Client: The target is an L,D-TPase catalytic domain-containing protein from bacteria.

Target sequence: MESAHAEGTWDGDSSVIERAGHEKAALRVDYLTPASAIKSPEIFVYKEKRRLYVIQSNVLVRDYPIGLGPHPSGDKDRDGDGRTPEGDFFIIVKGSSERLKKSLAISYPGRGHAEKAYFSGVITPLEFRDILRAADNRSAPPSGTVLGGKIFIHAGGAHKDWTDGSIALYDSDMEELFTVASVGTPVSIRP

Starting minibinder: GSLDAFEFLRKKYEKLGNDPEKFKEFFKILLENSKNNKELYEYVKKAVKNAIEKLGLEELIKFL

Computed backbone of the complex, before any changes:
Amino acid sequence: MESAHAEGTWDGDSSVIERAGHEKAALRVDYLTPASAIKSPEIFVYKEKRRLYVIQSNVLVRDYPIGLGPHPSGDKDRDGDGRTPEGDFFIIVKGSSERLKKSLAISYPGRGHAEKAYFSGVITPLEFRDILRAADNRSAPPSGTVLGGKIFIHAGGAHKDWTDGSIALYDSDMEELFTVASVGTPVSIRP
Amino acid sequence: GSLDAFEFLRKKYEKLGNDPEKFKEFFKILLENSKNNKELYEYVKKAVKNAIEKLGLEELIKFL
Repeated sequence: MESAHAEGTWDGDSSVIERAGHEKAALRVDYLTPASAIKSPEIFVYKEKRRLYVIQSNVLVRDYPIGLGPHPSGDKDRDGDGRTPEGDFFIIVKGSSERLKKSLAISYPGRGHAEKAYFSGVITPLEFRDILRAADNRSAPPSGTVLGGKIFIHAGGAHKDWTDGSIALYDSDMEELFTVASVGTPVSIRP
Repeated sequence: GSLDAFEFLRKKYEKLGNDPEKFKEFFKILLENSKNNKELYEYVKKAVKNAIEKLGLEELIKFL
């Protein structure tokens, strides 16, 4: 069963995050859970580890390798900085295109990104209001501010860090993730 | 998690030398910049008030 993730095979490191951001209880692991039984997943991305975990009801059901952008350390704070944002997001759009194939857009910029930018004077009051309203309504935030946007989980391979700050999976892993994730699926991105 | 407005404001206060008068000058600018949008003004006012209380600067509330 581990062979289903051949390029991202778990190497036996038992420090599988104790609950991908949950902190205290050991997770049960069941990689044999069929995709059709994954109905309320939570996605946890650990940037340093280059892993994306799918957790359902405190069970670790998937563990995928990922590739990041050229600046994998540190929270994103502007368009073009090559960083992957950190924080709590959700899937806002499931899409398909010829270039990215299947992709999942996350709700970046979030409230915290907008607060930091506005209090620092780098976005306008209207931009800040629009991002806050998107967060409140659980809708797509504007992507055209200096914070950027359009951060995706997508296919294309995970053997190295090659994205612009989006999160890349191997094609087969992304196909499976796309099947089990929905608009609104929580995505927590951690250092 | 998400970056907390308090953590930003706390770090700003520290960067201003933990000086309440400079902090007041700073947050009055935030409020002024927000004054033409009632929703935003109340959001900023709430964030500043929370920071004032947690930093023990309650004398500054009268300037909100």

Consultant: All the structures and outcomes here are predictions from a model, and none is a laboratory measurement.

Client: How does the binder fare with Phe26→Ile and Glu39→Tyr together?

Consultant: That variant is predicted to bind worse than the start, which remains the baseline. Binder Phe26, in helix 2, only grazes target Phe119, while Glu39, in helix 3, forms a salt bridge with target Arg133 and lies near the like-charged Asp136. The model cannot place the variant reliably, so its contacts are unknown, and neither swap can be blamed alone.

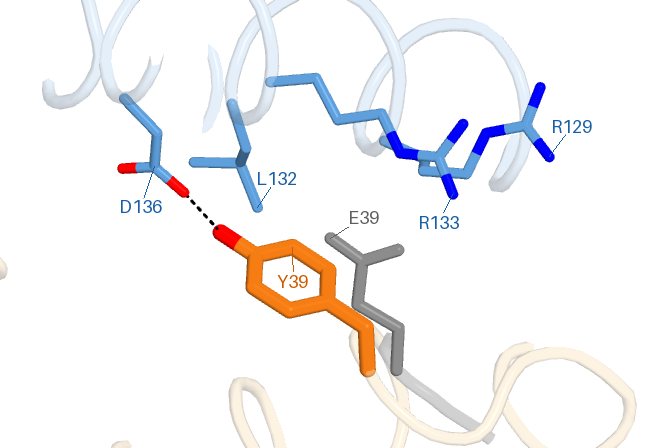
Binder Glu39→Tyr is shown with target Arg129, Leu132, Arg133 and Asp136, with the old side chain gray, the new one orange and target residues blue. The close-ups each come from a single predicted structure, whose polar contacts are dashed; the text goes by what most predictions agree on, which may be fewer bonds.

Client: What about Leu3→Ile, in helix 1?

Consultant: It is predicted to be neutral, and the baseline keeps leucine. Neither side chain makes lasting contact with the target, which probably explains why the change in branching matters so little.

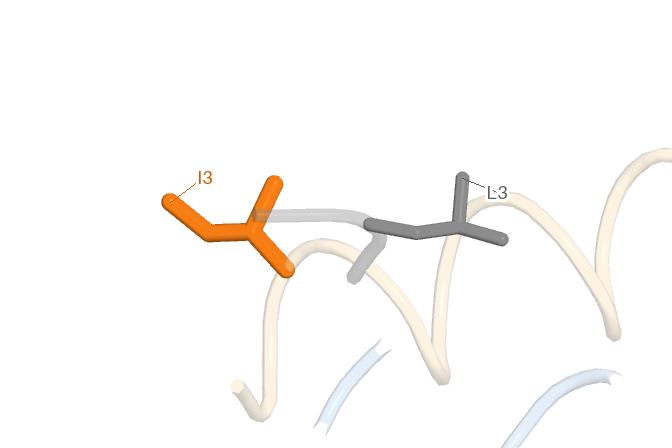
Binder Leu3→Ile is shown with the old binder laid onto the new pose and no target residue near enough to draw.

Client: And Phe26→Leu on its own?

Consultant: This scores far below the baseline and is dropped. The light contact with target Phe119 hardly explains so large a loss, and there is no dependable new pose to inspect. The ring may support the binder's own fold in a way that an aliphatic side chain cannot.

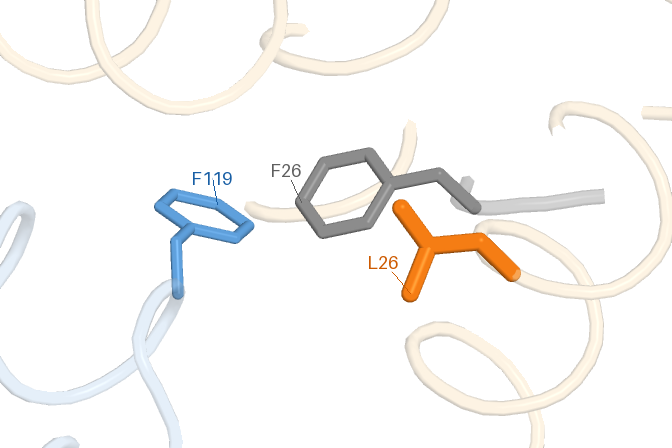
Binder Phe26→Leu appears beside target Phe119.

Client: What does Leu9→Phe do in helix 1?

Consultant: It is predicted to stabilize the complex greatly, and this variant becomes the baseline. Both side chains rest against target Phe119, but phenylalanine offers a broader, aromatic face that plausibly fits the target's ring better. The gain comes even though binder Ala5 loses its own contact with that ring.

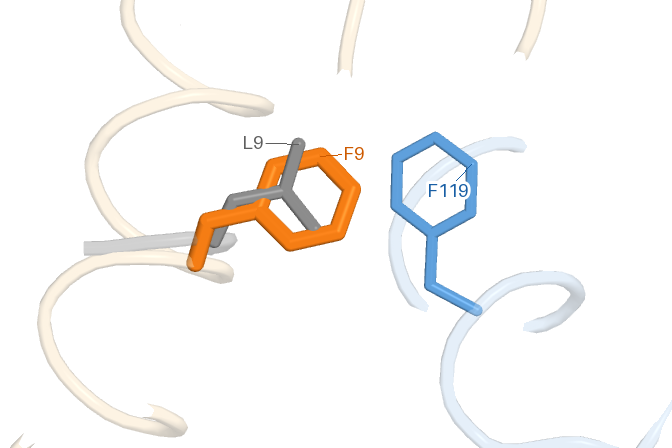
Binder Leu9→Phe is drawn with target Phe119.

Client: With Phe9 in place, how about Tyr43→Met in helix 3?

Consultant: By the model, that variant is far less likely to bind, so Tyr43 stays. The tyrosine hydrogen-bonds to target Glu115 and lies against that residue, Phe128 and Leu132. Methionine is hydrophobic but has neither ring nor hydroxyl, which may be why no convincing bound arrangement emerges.

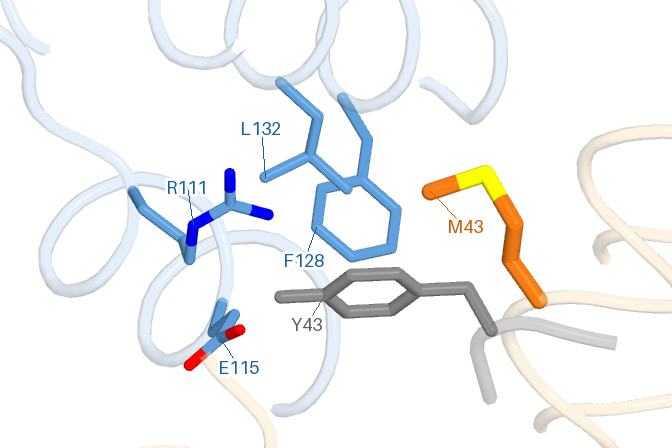
Binder Tyr43→Met is shown among target Arg111, Glu115, Phe128 and Leu132.

Client: What happens with Glu39→Trp?

Consultant: The swap is predicted to be deleterious and is not kept. Tryptophan leans on target Arg129 and Leu132 but gives up the salt bridge to Arg133. The new surface contact apparently does not repay the lost charge pairing.

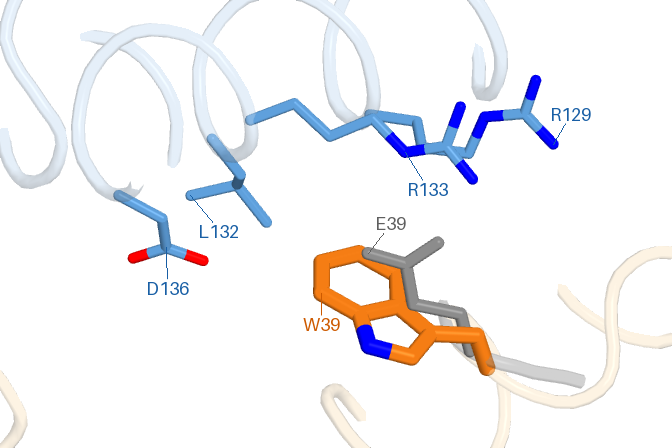
Binder Glu39→Trp appears with target Arg129, Leu132, Arg133 and Asp136.

Client: How do Asp4→Ser and Asn37→Asp do as a pair?

Consultant: They score above the baseline, and both are carried forward. In helix 1, binder Asp4 only skims target Gly112 and Glu115, whereas serine hydrogen-bonds to Glu115 and removes a negative charge near it. In the loop before helix 3, binder Asn37 scarcely reaches target Arg129, whereas aspartate settles against it and forms a salt bridge. Either change could account for the gain.

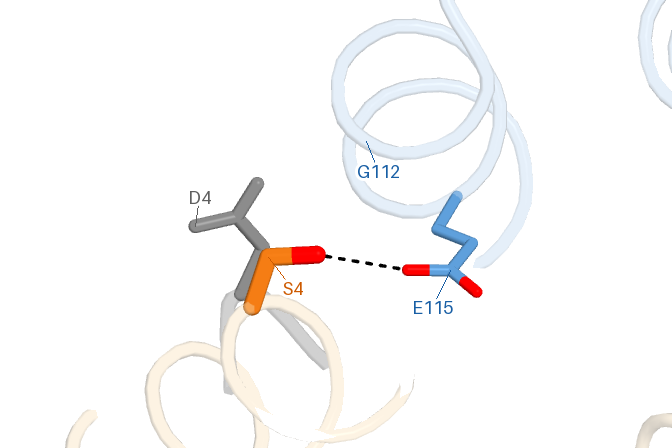
Binder Asp4→Ser is drawn with target Gly112 and Glu115.

Client: What does Glu39→Trp do on this new baseline?

Consultant: Again it is predicted to bind worse, and Glu39 stays. The trade is the same: contact with target Arg129 and Leu132 replaces the salt bridge to Arg133. Seeing this in both backgrounds strengthens the case for an acidic side chain here.

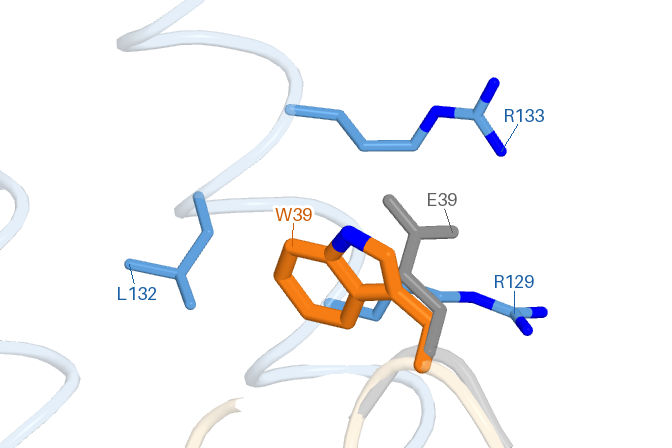
Binder Glu39→Trp is shown beside target Arg129, Leu132 and Arg133.

Client: And Asn33→Ser, in helix 2?

Consultant: It scores below the baseline, so asparagine is retained. Both side chains make only glancing contact with target Tyr118 and Pro125, so the contacts do not explain the loss.

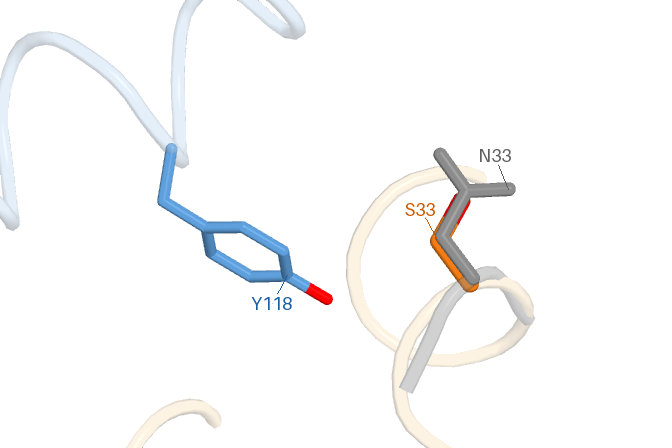
Binder Asn33→Ser appears near target Tyr118.

Client: What about combining Glu39→Tyr with Tyr43→Lys?

Consultant: That pair is predicted to destabilize the complex severely and is set aside. Binder Tyr39 meets target Arg129 and Leu132 but has no salt bridge to Arg133. Binder Lys43 still lies along target Phe128 and Leu132, yet loses the hydrogen bond to Glu115 and brings a positive charge near Arg111. Elsewhere, binder Ser4 loses its bond to target Glu115, and binder Leu40 exchanges contact with target Tyr118 for Arg129. Lost polar pairings and charge repulsion are plausible causes, though the swaps' shares cannot be separated.

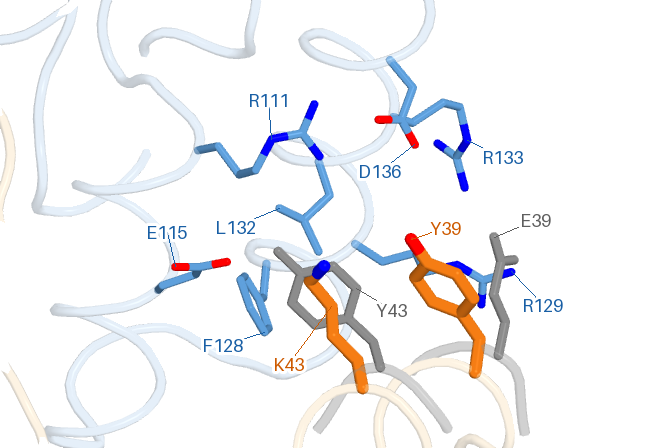
Binder Tyr43→Lys and Glu39→Tyr are shown with target Arg111, Glu115, Phe128, Arg129, Leu132, Arg133 and Asp136.

Client: How does Ser4→Asp fare alongside Leu30→Glu?

Consultant: The model makes this variant much less likely to bind, and the baseline stands. Binder Ser4 hydrogen-bonds to target Glu115, and binder Leu30, in helix 2, sits against target Phe119. The variant's placement is uncertain, but it would presumably put one carboxylate near another and a charge against a hydrophobic ring. Either could be costly.

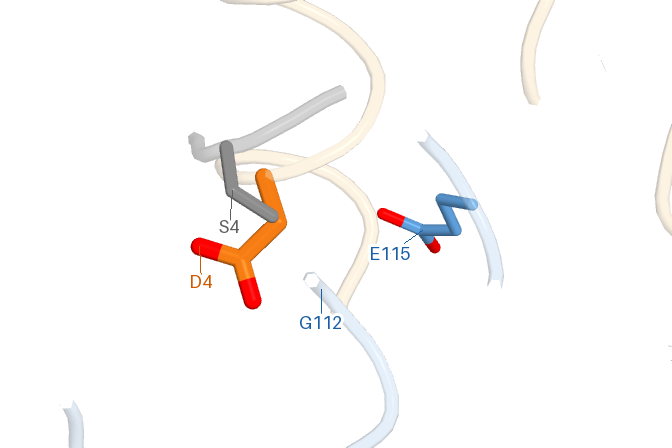
Binder Ser4→Asp appears with target Gly112 and Glu115.

Client: And Ser4→Tyr alone?

Consultant: It is predicted to be deleterious, so serine stays. Tyrosine touches target Gly112, but the hydrogen bond to Glu115 is gone. Both side chains carry a hydroxyl, so the likely difference is reach: the short one holds it where the carboxylate can accept a bond.

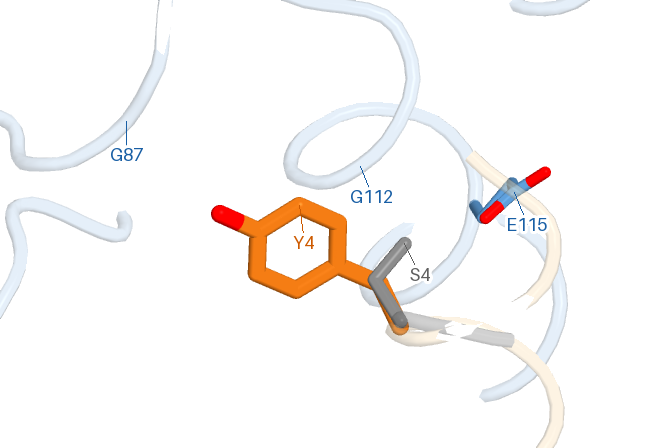
Binder Ser4→Tyr is drawn with target Gly87, Gly112 and Glu115.

Client: What does Leu40→Val do in helix 3?

Consultant: This variant is predicted to bind far better and becomes the baseline. Valine keeps leucine's contacts with target Tyr118, Pro125 and Phe128 and adds Arg129. Other binder residues gain too: Ala5 meets target Phe119 again, Leu30 reaches target Tyr118, and Glu39 rests against target Arg129. A shorter hydrophobic side chain seems to let the surrounding surfaces sit closer together.

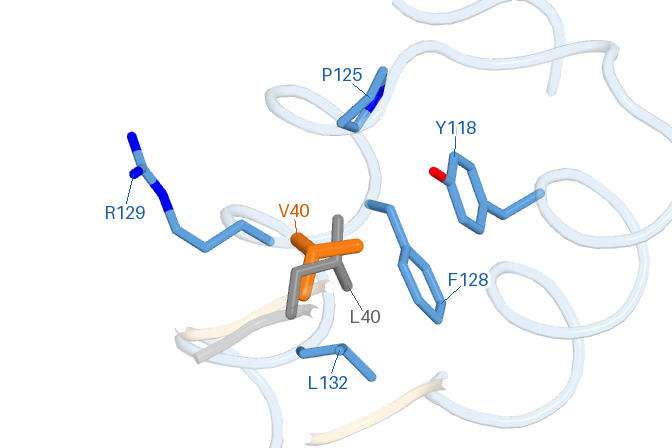
Binder Leu40→Val is shown among target Tyr118, Pro125, Phe128, Arg129 and Leu132.

Client: From there, how about Phe9→Glu?

Consultant: It scores far below the baseline and is discarded. Glutamate touches and hydrogen-bonds to target Ser120 but leaves Phe119. Binder Phe8 also loses that ring, and binder Ala5 loses its backbone hydrogen bond to target Glu115. The new polar contact looks like poor compensation for the lost aromatic packing.

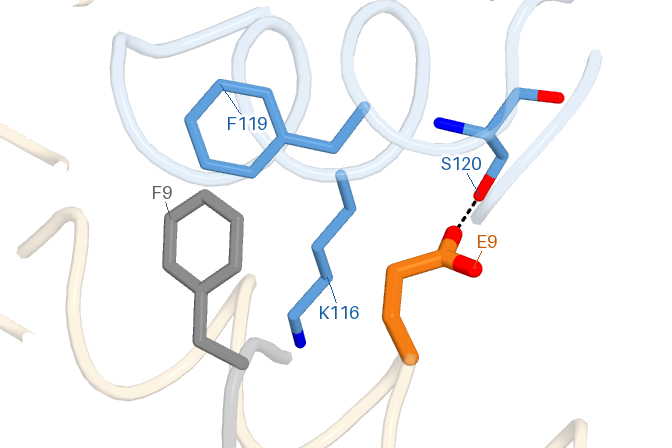
Binder Phe9→Glu is shown with target Lys116, Phe119 and Ser120, with the old binder laid onto the new pose.

Client: What happens with Asp37→Tyr in the loop?

Consultant: It scores about level with the baseline, which keeps aspartate. The contact and salt bridge with target Arg129 give way to contact with Pro125. Either that salt bridge contributes little, or a ring against proline makes up for it.

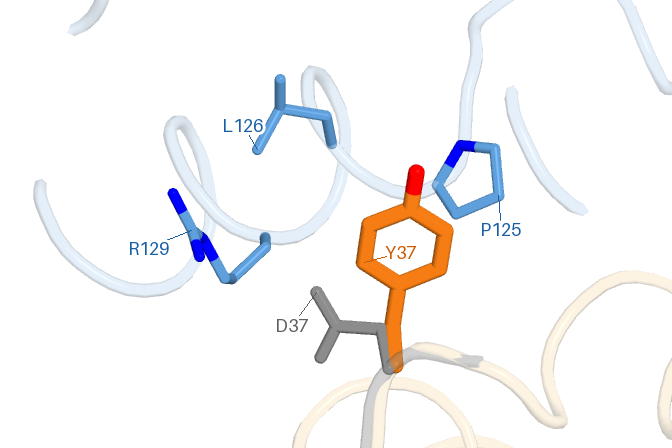
Binder Asp37→Tyr appears with target Pro125, Leu126 and Arg129.

Client: And Val44→Phe, in helix 3?

Consultant: That is predicted to destabilize the complex greatly, so valine remains. Binder Val44 nestles against target Tyr118, and with phenylalanine the model finds no trustworthy way to seat the binder. The ring is probably too large for the space.

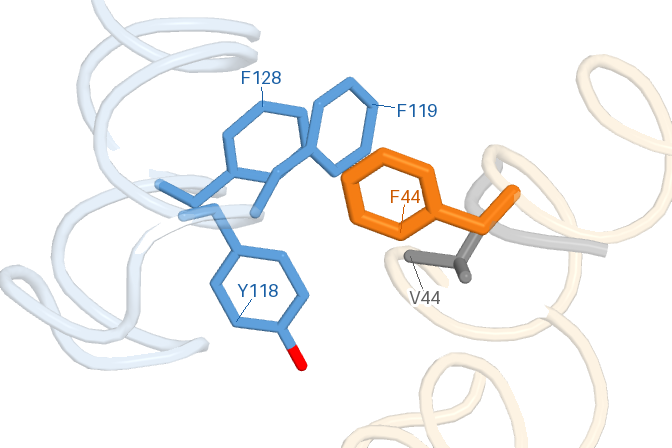
Binder Val44→Phe is drawn with target Tyr118, Phe119 and Phe128.

Client: How does Val40→Trp compare?

Consultant: It is far less likely to bind, by the model, and is not adopted. Valine fits among target Tyr118, Pro125, Phe128 and Arg129, while the tryptophan variant has no well-defined pose. Crowding is a reasonable inference, since even leucine scores far below valine here.

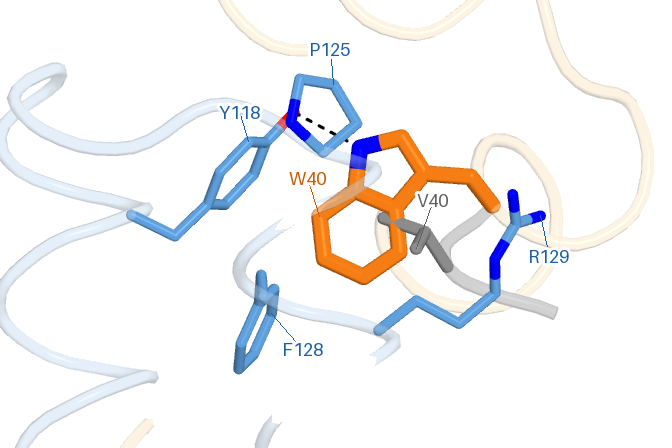
Binder Val40→Trp is shown with target Tyr118, Pro125, Phe128 and Arg129.

Client: What about Phe9→Val?

Consultant: It is predicted to bind much worse, so Phe9 stays. Valine loses target Phe119 and has no persistent target contact at all. Binder Val44 picks up contact with that ring without rescuing the variant. Taken with leucine and glutamate, this suggests that position 9 needs size and an aromatic face as well as hydrophobicity.

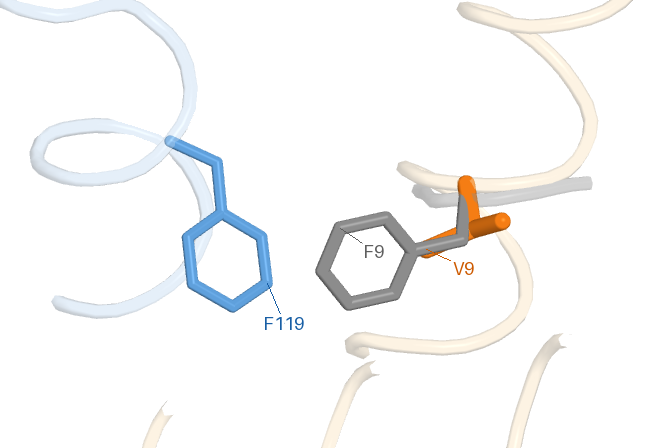
Binder Phe9→Val appears beside target Phe119.

Client: Which design comes out best overall?

Consultant: The one carrying Asp4→Ser, Leu9→Phe, Asn37→Asp and Leu40→Val. It is predicted to bind far better than the start, and the model is confident about its interface.

Its sequence is: GSLSAFEFFRKKYEKLGNDPEKFKEFFKILLENSKNDKEVYEYVKKAVKNAIEKLGLEELIKFL

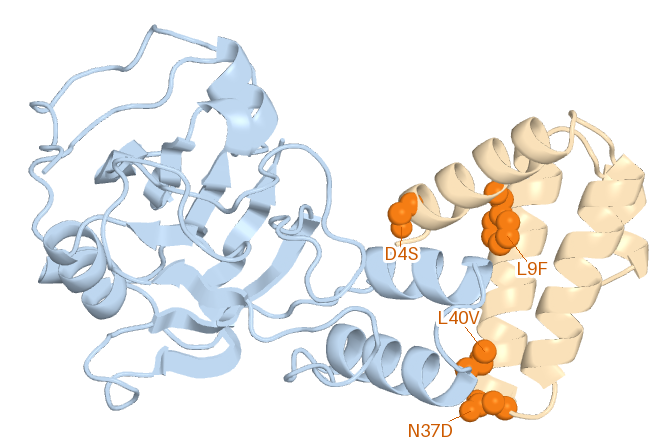
The whole final complex is shown with the target pale blue, the binder pale orange and the side chains that differ from the start as orange spheres.

Client: So what does this target want from a binder?

Consultant: The predictions favor closely fitted hydrophobic contact across target Tyr118, Phe119, Pro125, Phe128 and Leu132. Target Phe119 is best served by phenylalanine at binder position 9, supported by Ala5, Phe8 and Leu30. Binder positions 40 and 44 favor compact valines. At position 43, tyrosine both covers target Phe128 and Leu132 and hydrogen-bonds to Glu115.

Around that patch, the favored design has well-placed polar partners. Binder Ser4 and the Ala5 backbone bond to target Glu115, binder Ser34 bonds to target Tyr118, and binder Glu39 pairs with target Arg133. Loop position 37 is more tolerant, taking aspartate or tyrosine about equally well.

The predictions argue against bulky rings at binder positions 4, 39, 40 and 44, a small or acidic side chain at 9, and replacing Tyr43. Glutamate at 30 and lysine at 43 look unfavorable too, though each appears only alongside another swap. They also favor keeping binder Phe26 and Asn33, however little those residues touch the target.